# Side-chain changes in an antibody Fv against a Dabb family protein

The target is a Dabb family protein from Microbacteriaceae, possibly one domain of it: MTLRHIVSWKLAETDPELNRQQRRAIADALETLPALIPEILRLEVGSNIRESDTAHDVVLVADYADEAALDAYIVHPEHEKVAAFVRGLAASRVSVDYLV

The starting antibody Fv has these sequences: VH: EVQLQQSGPELVQPGASVKISCKTSGYISIYDLIHWVKQSHGKSLEWIGGIVPGYGFTSYKQSFKDKATLTVDKSSSTAYMELNSLTSEDSAVYYCATTNYDYWGQGTLVTVSA VL: DILLTQSPAILSVSPGERVSFSCRASQSIDNYLHWFQQRINGSPRLLIEYVSKLASGIPSRFSGSGSGTDFTLTINSVESEDIADYYCQQDEHKPWTFGSGTKLEIK

Predicted structure:
Amino acid sequence: MTLRHIVSWKLAETDPELNRQQRRAIADALETLPALIPEILRLEVGSNIRESDTAHDVVLVADYADEAALDAYIVHPEHEKVAAFVRGLAASRVSVDYLV
Amino acid sequence: EVQLQQSGPELVQPGASVKISCKTSGYISIYDLIHWVKQSHGKSLEWIGGIVPGYGFTSYKQSFKDKATLTVDKSSSTAYMELNSLTSEDSAVYYCATTNYDYWGQGTLVTVSA
Amino acid sequence: DILLTQSPAILSVSPGERVSFSCRASQSIDNYLHWFQQRINGSPRLLIEYVSKLASGIPSRFSGSGSGTDFTLTINSVESEDIADYYCQQDEHKPWTFGSGTKLEIK
Repeated sequence: MTLRHIVSWKLAETDPELNRQQRRAIADALETLPALIPEILRLEVGSNIRESDTAHDVVLVADYADEAALDAYIVHPEHEKVAAFVRGLAASRVSVDYLV
Repeated sequence: EVQLQQSGPELVQPGASVKISCKTSGYISIYDLIHWVKQSHGKSLEWIGGIVPGYGFTSYKQSFKDKATLTVDKSSSTAYMELNSLTSEDSAVYYCATTNYDYWGQGTLVTVSA
Repeated sequence: DILLTQSPAILSVSPGERVSFSCRASQSIDNYLHWFQQRINGSPRLLIEYVSKLASGIPSRFSGSGSGTDFTLTINSVESEDIADYYCQQDEHKPWTFGSGTKLEIK
């Protein structure tokens, strides 16, 4: 059993070019974490390609061994910095955690 | 260790502009933010906005979008906040702080005289 | 905007007493609640992040608890140096907001 952690963000930036730059920067930042945080079993970042009233802009899909591993990831100093960076650019966030 | 040194107090006339600096020493990553926070006398803290110095990305509280402009000079490791069209409501202490608020500048008092 | 309501506005206690500070959010902010201390003429100082994680250099007499909308900062045994204003802050939903503050006085 693995725990799958999915987080989706809508960015505050409305200029399409700046928004795309921010999506890239967020992906780059999140992708630094697997090398720094051993609890991350898998991590991928996706950028939205279909615009709609309900669409977000960026998604994180990551896997952890269990809830304890996810909790360790959440409080990890490297994660805290990246999370603050992403939240600084985001207007809203939603998440789902489930067993795979 | 990170240190934030802000520019000194400002006494300004209504309608003027002021530019406050926040110089960072010590290591920060390209993903770090500099937050700006307002505290009017006897009142709580209010988030104004933030800037990511590595990219120049900014985010503002809506009420400050037309009041404040955040910039950075990467070569001097200095973040700036410019406040325009000053009124007495803008008299406050203004702080800069790092990403997780673990380091704060000493504050810059701005007084808008009548 | 998320309103953070701190109560009471003023706490007046004797040295060595246990004191608790309340912060209530107008909607759920999960665990994205942080606590700050501000001494007179000082800058804010991070005490606790993510509800209960003690910040670096903060004495163990400080602790935090809660979830969702109701959060508590506790000082187990108040010392004279704890005279300050205390603020909660949330960064779950923009704009990020601070609470109204609670002033701690020592009798």

The modelled site spans two helical stretches of the target, Gln21 to Ala29 and Glu80 to Leu89, and a strand carrying Arg93. The heavy chain (HC) covers the largely nonpolar surface around Phe85, while the light chain (LC) faces Glu80, Arg87 and Arg93.

Antibody residues are labelled HC or LC and numbered sequentially along each chain; unlabelled residues are the target's. All structures and outcomes here come from computation, not experiment.

## Round 1: HC Leu33 to His

HC Leu33, in CDR-H1, has no steady target contact. Changing it to His is predicted to be advantageous, giving a new running best. The histidine hydrogen-bonds to the Phe85 backbone and packs against Gly88 and Leu89. A ring with polar nitrogens can do both jobs, which probably explains the gain.

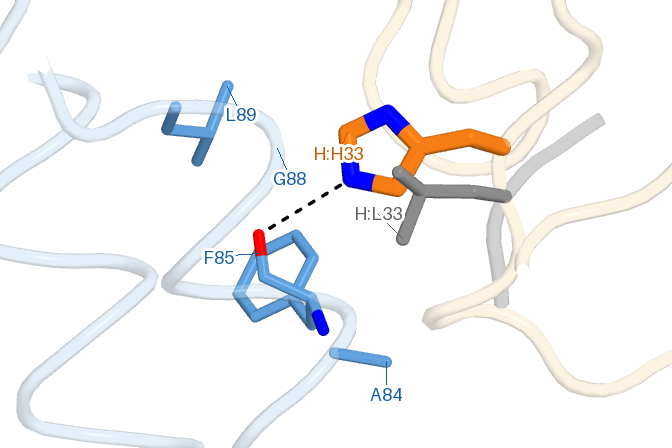
HC Leu33 to His beside Phe85, Gly88 and Leu89, with the old side chain gray, the new one orange and target residues blue. Each close-up shows one of several predicted models, with close polar atoms joined by dashes; a bond that most other predictions lack is treated as absent in the text.

## Round 2: HC Tyr31 to Asn, Phe57 to Tyr and Thr99 to Ile

HC Tyr31 rests on Ala29 and Phe85, HC Phe57 on Gln21, Gln22, Ala25 and Leu89, and HC Thr99 on Ala84. With all three changed, computed binding goes down. HC Ile99 keeps Ala84, but HC Asn31 loses Ala29 and HC Tyr57 loses Ala25. Thinner coverage of these alanines may be the cost.

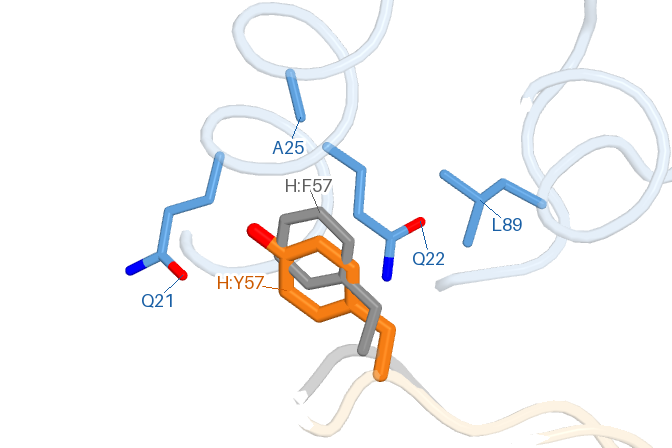
HC Phe57 to Tyr, with Gln21, Gln22, Ala25 and Leu89.

## Round 3: LC Trp96 to His

LC Trp96, in CDR-L3, lies against Arg87 and Gly88. Histidine here is predicted to be damaging. It makes no steady contact, and nearby LC Lys94 loses backbone hydrogen bonds. The smaller, more polar ring seems to fill this space poorly.

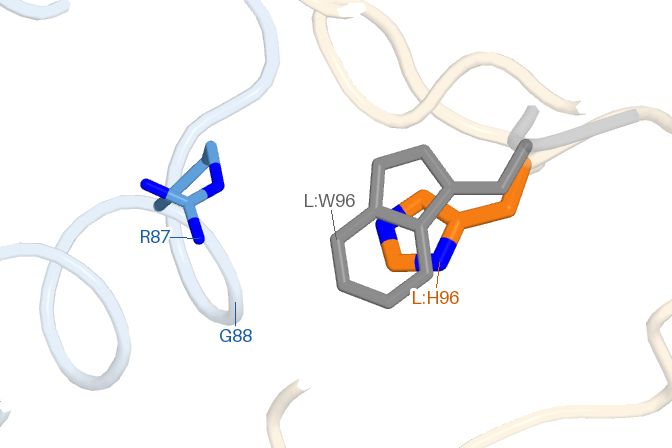
LC Trp96 to His, with Arg87 and Gly88.

## Round 4: LC Asp91 to Ser

LC Asp91 forms a salt bridge with Arg87. The change is predicted to be tolerated, leaving the running best in place. Serine only grazes Arg87, so the bridge may gain little more than it costs to strip water from the charges.

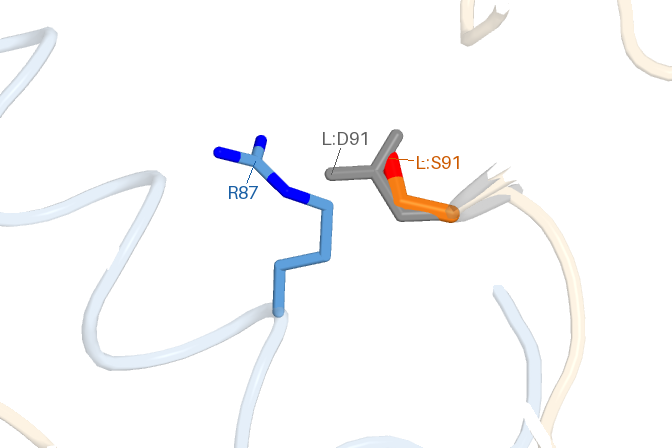
LC Asp91 to Ser, with Arg87.

## Round 5: LC Lys53 to Arg

LC Lys53, in CDR-L2, pairs with Glu80. Computed binding goes up with arginine, and the change is carried forward. The salt bridge persists, and the broad guanidinium group may meet the carboxylate with better geometry.

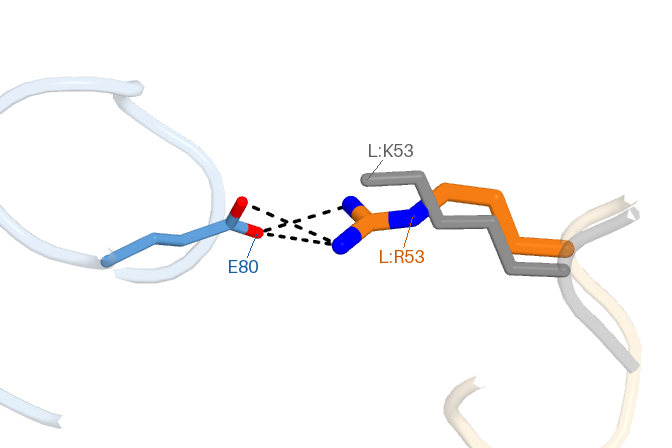
LC Lys53 to Arg, with Glu80.

## Round 6: HC Tyr55 to Phe, HC Asn100 to Asp and LC Arg53 to Tyr

HC Tyr55 packs against Ala25 and Phe85, HC Asn100 brushes Ala84 and Arg87, and LC Arg53 bridges to Glu80. The combination is predicted to be damaging. HC Phe55 keeps its packing and HC Asp100 gains a salt bridge to Arg87. However, LC Tyr53 gives up Glu80 and LC Glu92 loses its bridge to Arg93, which plausibly outweighs that gain.

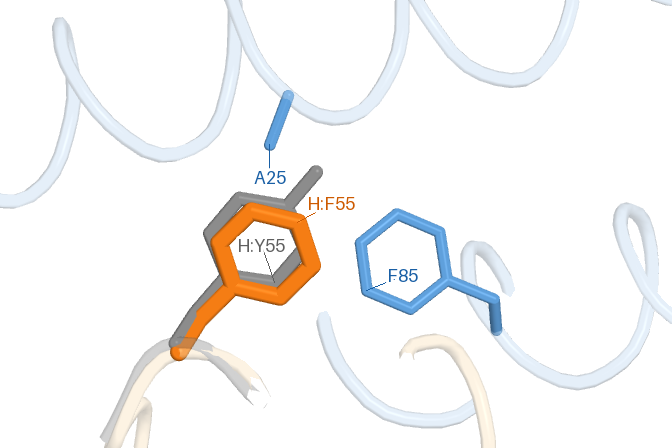
HC Tyr55 to Phe, with Ala25 and Phe85.

## Round 7: LC Lys94 to Val

LC Lys94 hydrogen-bonds to the backbone of Arg87, Gly88 and Ala90, and touches Gly88 and Ala91. Valine leaves computed binding about level and is not kept. It packs on Gly88 and bonds to Ala90 backbone to backbone, suggesting that the lysine's charge is dispensable.

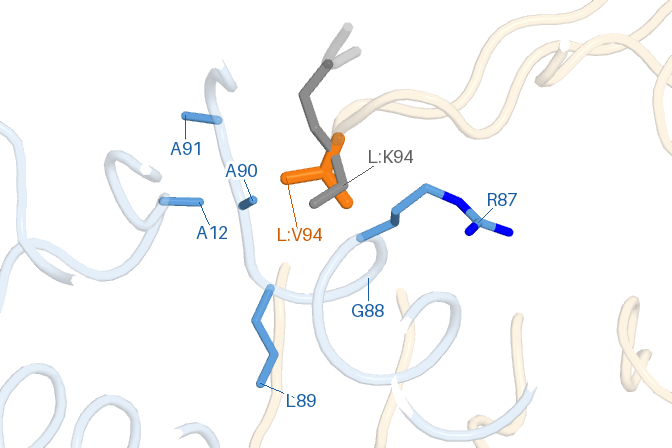
LC Lys94 to Val, with Arg87, Gly88, Ala90 and Ala91.

## Round 8: HC Tyr55 to Phe

HC Tyr55, against Ala25 and Phe85, now changes alone. This is predicted to be tolerated, and the running best stands. Both contacts survive, so the hydroxyl appears unimportant, and the loss in round 6 probably came from the other changes.

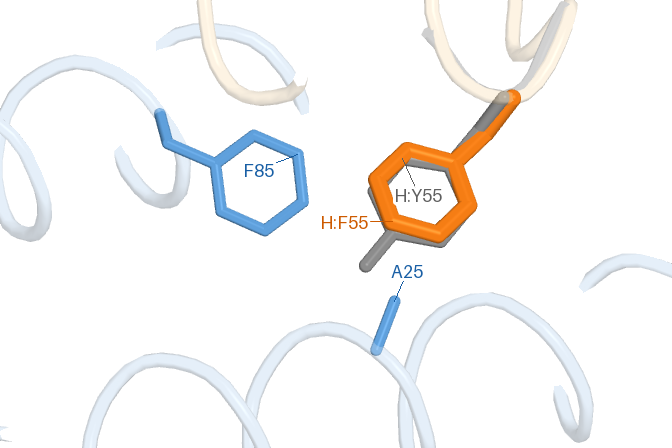
HC Tyr55 to Phe, with Ala25 and Phe85.

## Round 9: LC Arg53 to Ile

LC Arg53 holds the salt bridge to Glu80. With isoleucine, computed binding goes down. The shorter, uncharged side chain finds no steady contact, supporting the idea that this position needs a long, positive one.

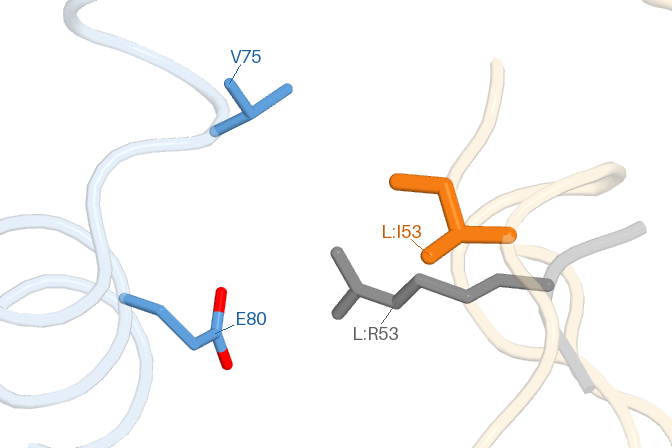
LC Arg53 to Ile, with Val75 and Glu80.

## Round 10: HC Tyr101 to Met, LC His93 to Val and LC Lys94 to Val

Neither HC Tyr101 nor LC His93 steadily touches the target, while LC Lys94 bonds to the backbone around Gly88. Together the changes are predicted to be advantageous, and all three join the running best.

LC Val93 packs along Ala90, Ala91 and Ser92, LC Val94 behaves as in round 7, and HC Met101 makes no steady contact. LC Asp30 also gains a salt bridge to Arg93. Since LC Val94 alone was neutral, the new packing along the strand is a plausible contributor, though it is not tested separately.

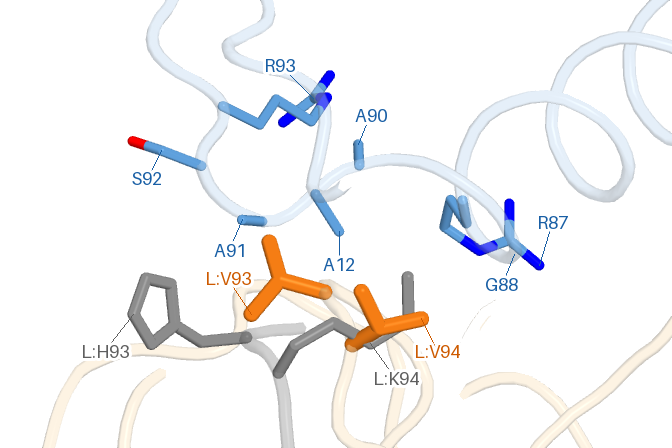
LC His93 to Val and Lys94 to Val, with Gly88, Ala90, Ala91 and Ser92.

## Round 11: HC Tyr31 to Val and LC Asp91 to Glu

HC Tyr31 spans Ala29 and Phe85, and LC Asp91 binds Arg87 through a salt bridge and a backbone hydrogen bond. Computed binding goes down for the pair. LC Glu91 keeps both interactions, HC Val31 trades Ala29 for Lys81, and LC Trp96 loses a hydrogen bond to the Arg87 backbone. Valine may be too short, or glutamate may disturb its loop.

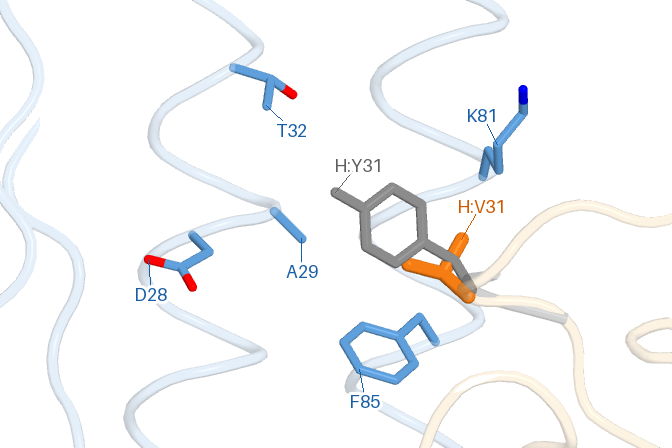
HC Tyr31 to Val, with Ala29, Lys81 and Phe85.

## Round 12: LC Tyr50 to Phe

LC Tyr50 hydrogen-bonds to Arg87. Removing its hydroxyl is predicted to be tolerated, and the running best is unchanged. The ring packs against Arg87 instead, perhaps offsetting the lost bond.

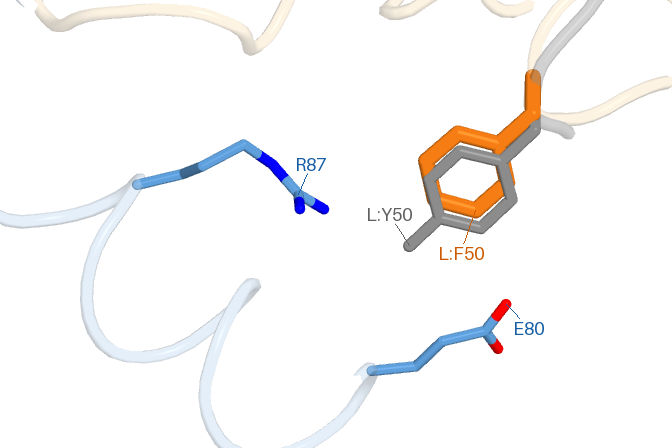
LC Tyr50 to Phe, with Glu80 and Arg87.

## Round 13: HC Tyr31 to Ile, HC Phe57 to Gln and LC Arg53 to Lys

HC Tyr31 covers Ala29 and Phe85, HC Phe57 lies on Gln21, Gln22, Ala25 and Leu89, and LC Arg53 pairs with Glu80. Computed binding goes down sharply. HC Ile31 leaves Ala29 for Lys81 and Val82. HC Gln57 hydrogen-bonds to both glutamines but abandons Ala25 and Leu89. LC Lys53 keeps the bridge while reversing round 5. All three may contribute, with the new hydrogen bonds apparently unable to make up the loss.

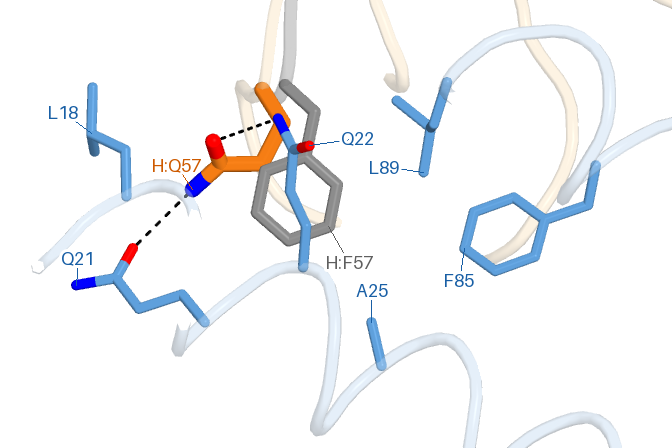
HC Phe57 to Gln, with Gln21, Gln22, Ala25 and Leu89.

## Round 14: HC Tyr55 to Met

HC Tyr55 still sits against Ala25 and Phe85. Methionine makes little difference to computed binding and is not adopted. It touches the same residues, so nonpolar bulk seems sufficient without a ring.

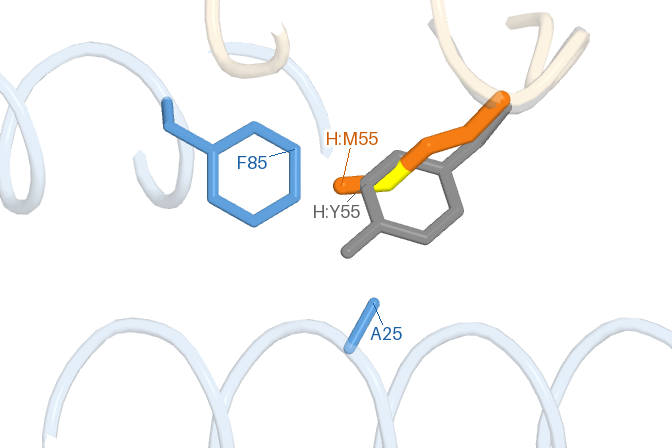
HC Tyr55 to Met, with Ala25 and Phe85.

## Round 15: LC Glu92 to Asp and Val93 to Thr

LC Glu92 only skims Arg87 and Arg93, while LC Val93 lies along Ala90 to Ser92. The pair is predicted to be tolerated but is not carried forward. LC Asp92 bridges to Arg93, and LC Thr93, shaped like valine, keeps the packing. The contacts do not explain why the added bridge brings no gain.

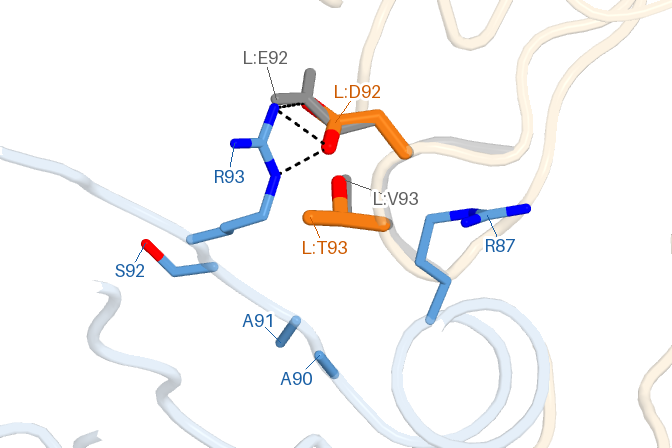
LC Glu92 to Asp and Val93 to Thr, with Ala90, Ala91, Ser92 and Arg93.

## Round 16: HC Ser59 to Gly

HC Ser59 hydrogen-bonds to the Gly88 backbone. Computed binding holds steady with glycine, so the running best stays. The contact disappears, suggesting that this bond adds little.

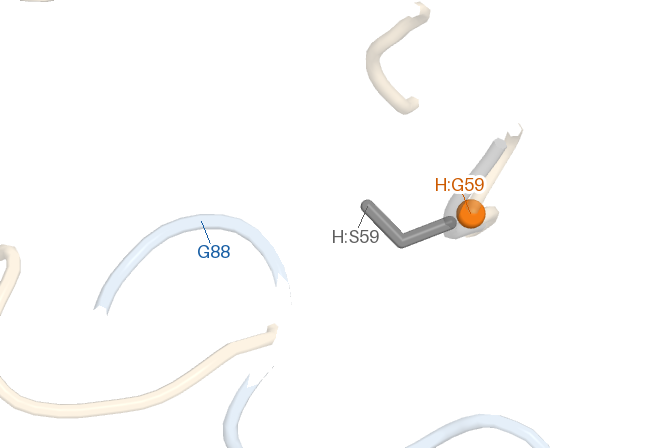
HC Ser59 to Gly, with Gly88.

## Round 17: HC Gly54 to Ala and LC Trp96 to Phe

HC Gly54 has no steady contact, while LC Trp96 packs on Gly88 and hydrogen-bonds to the Arg87 backbone. Computed binding goes up, and both changes are kept. LC Phe96 loses the hydrogen bond but packs against both residues, perhaps fitting better for being nonpolar, unlike histidine. HC Ala54 makes no steady contact but might stiffen CDR-H2. Either change could account for the gain.

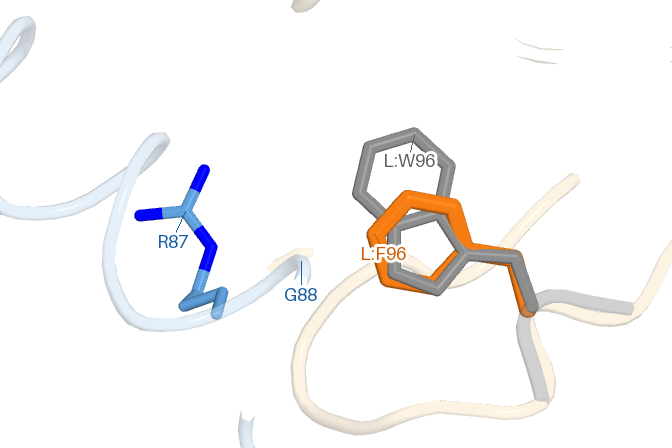
LC Trp96 to Phe, with Arg87 and Gly88.

## The final design

The best design overall comes from round 17: VH: EVQLQQSGPELVQPGASVKISCKTSGYISIYDHIHWVKQSHGKSLEWIGGIVPAYGFTSYKQSFKDKATLTVDKSSSTAYMELNSLTSEDSAVYYCATTNMDYWGQGTLVTVSA VL: DILLTQSPAILSVSPGERVSFSCRASQSIDNYLHWFQQRINGSPRLLIEYVSRLASGIPSRFSGSGSGTDFTLTINSVESEDIADYYCQQDEVVPFTFGSGTKLEIK

It carries HC His33, Ala54 and Met101, and LC Arg53, Val93, Val94 and Phe96. It is predicted to bind far better than the start, with a confidently modelled interface.

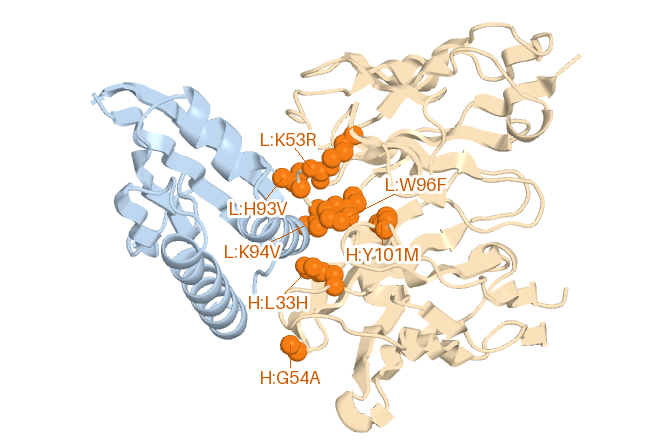
The final complex, with the target pale blue, the binder pale orange and side chains that differ from the start as orange spheres.

## What this target wants from a binder

The predictions favor aromatic cover over Ala25, Ala29, Phe85 and Leu89, supplied by HC Tyr31 and Phe57. Every design replacing either fared worse, although always alongside other changes. HC position 55 accepts Tyr, Phe or Met, and HC position 33 favors a histidine that bonds to the Phe85 backbone.

They also favor arginine at LC position 53, opposite Glu80. The best design sets compact valines at LC positions 93 and 94 along Gly88 to Ser92, and a nonpolar ring at LC position 96 against Arg87 and Gly88. Polar contacts from HC Ser59, LC Tyr50 and LC Asp91 each appear individually dispensable.

The models argue against losing the positive charge opposite Glu80, placing histidine at LC position 96, or trading broad nonpolar packing for extra polar contacts.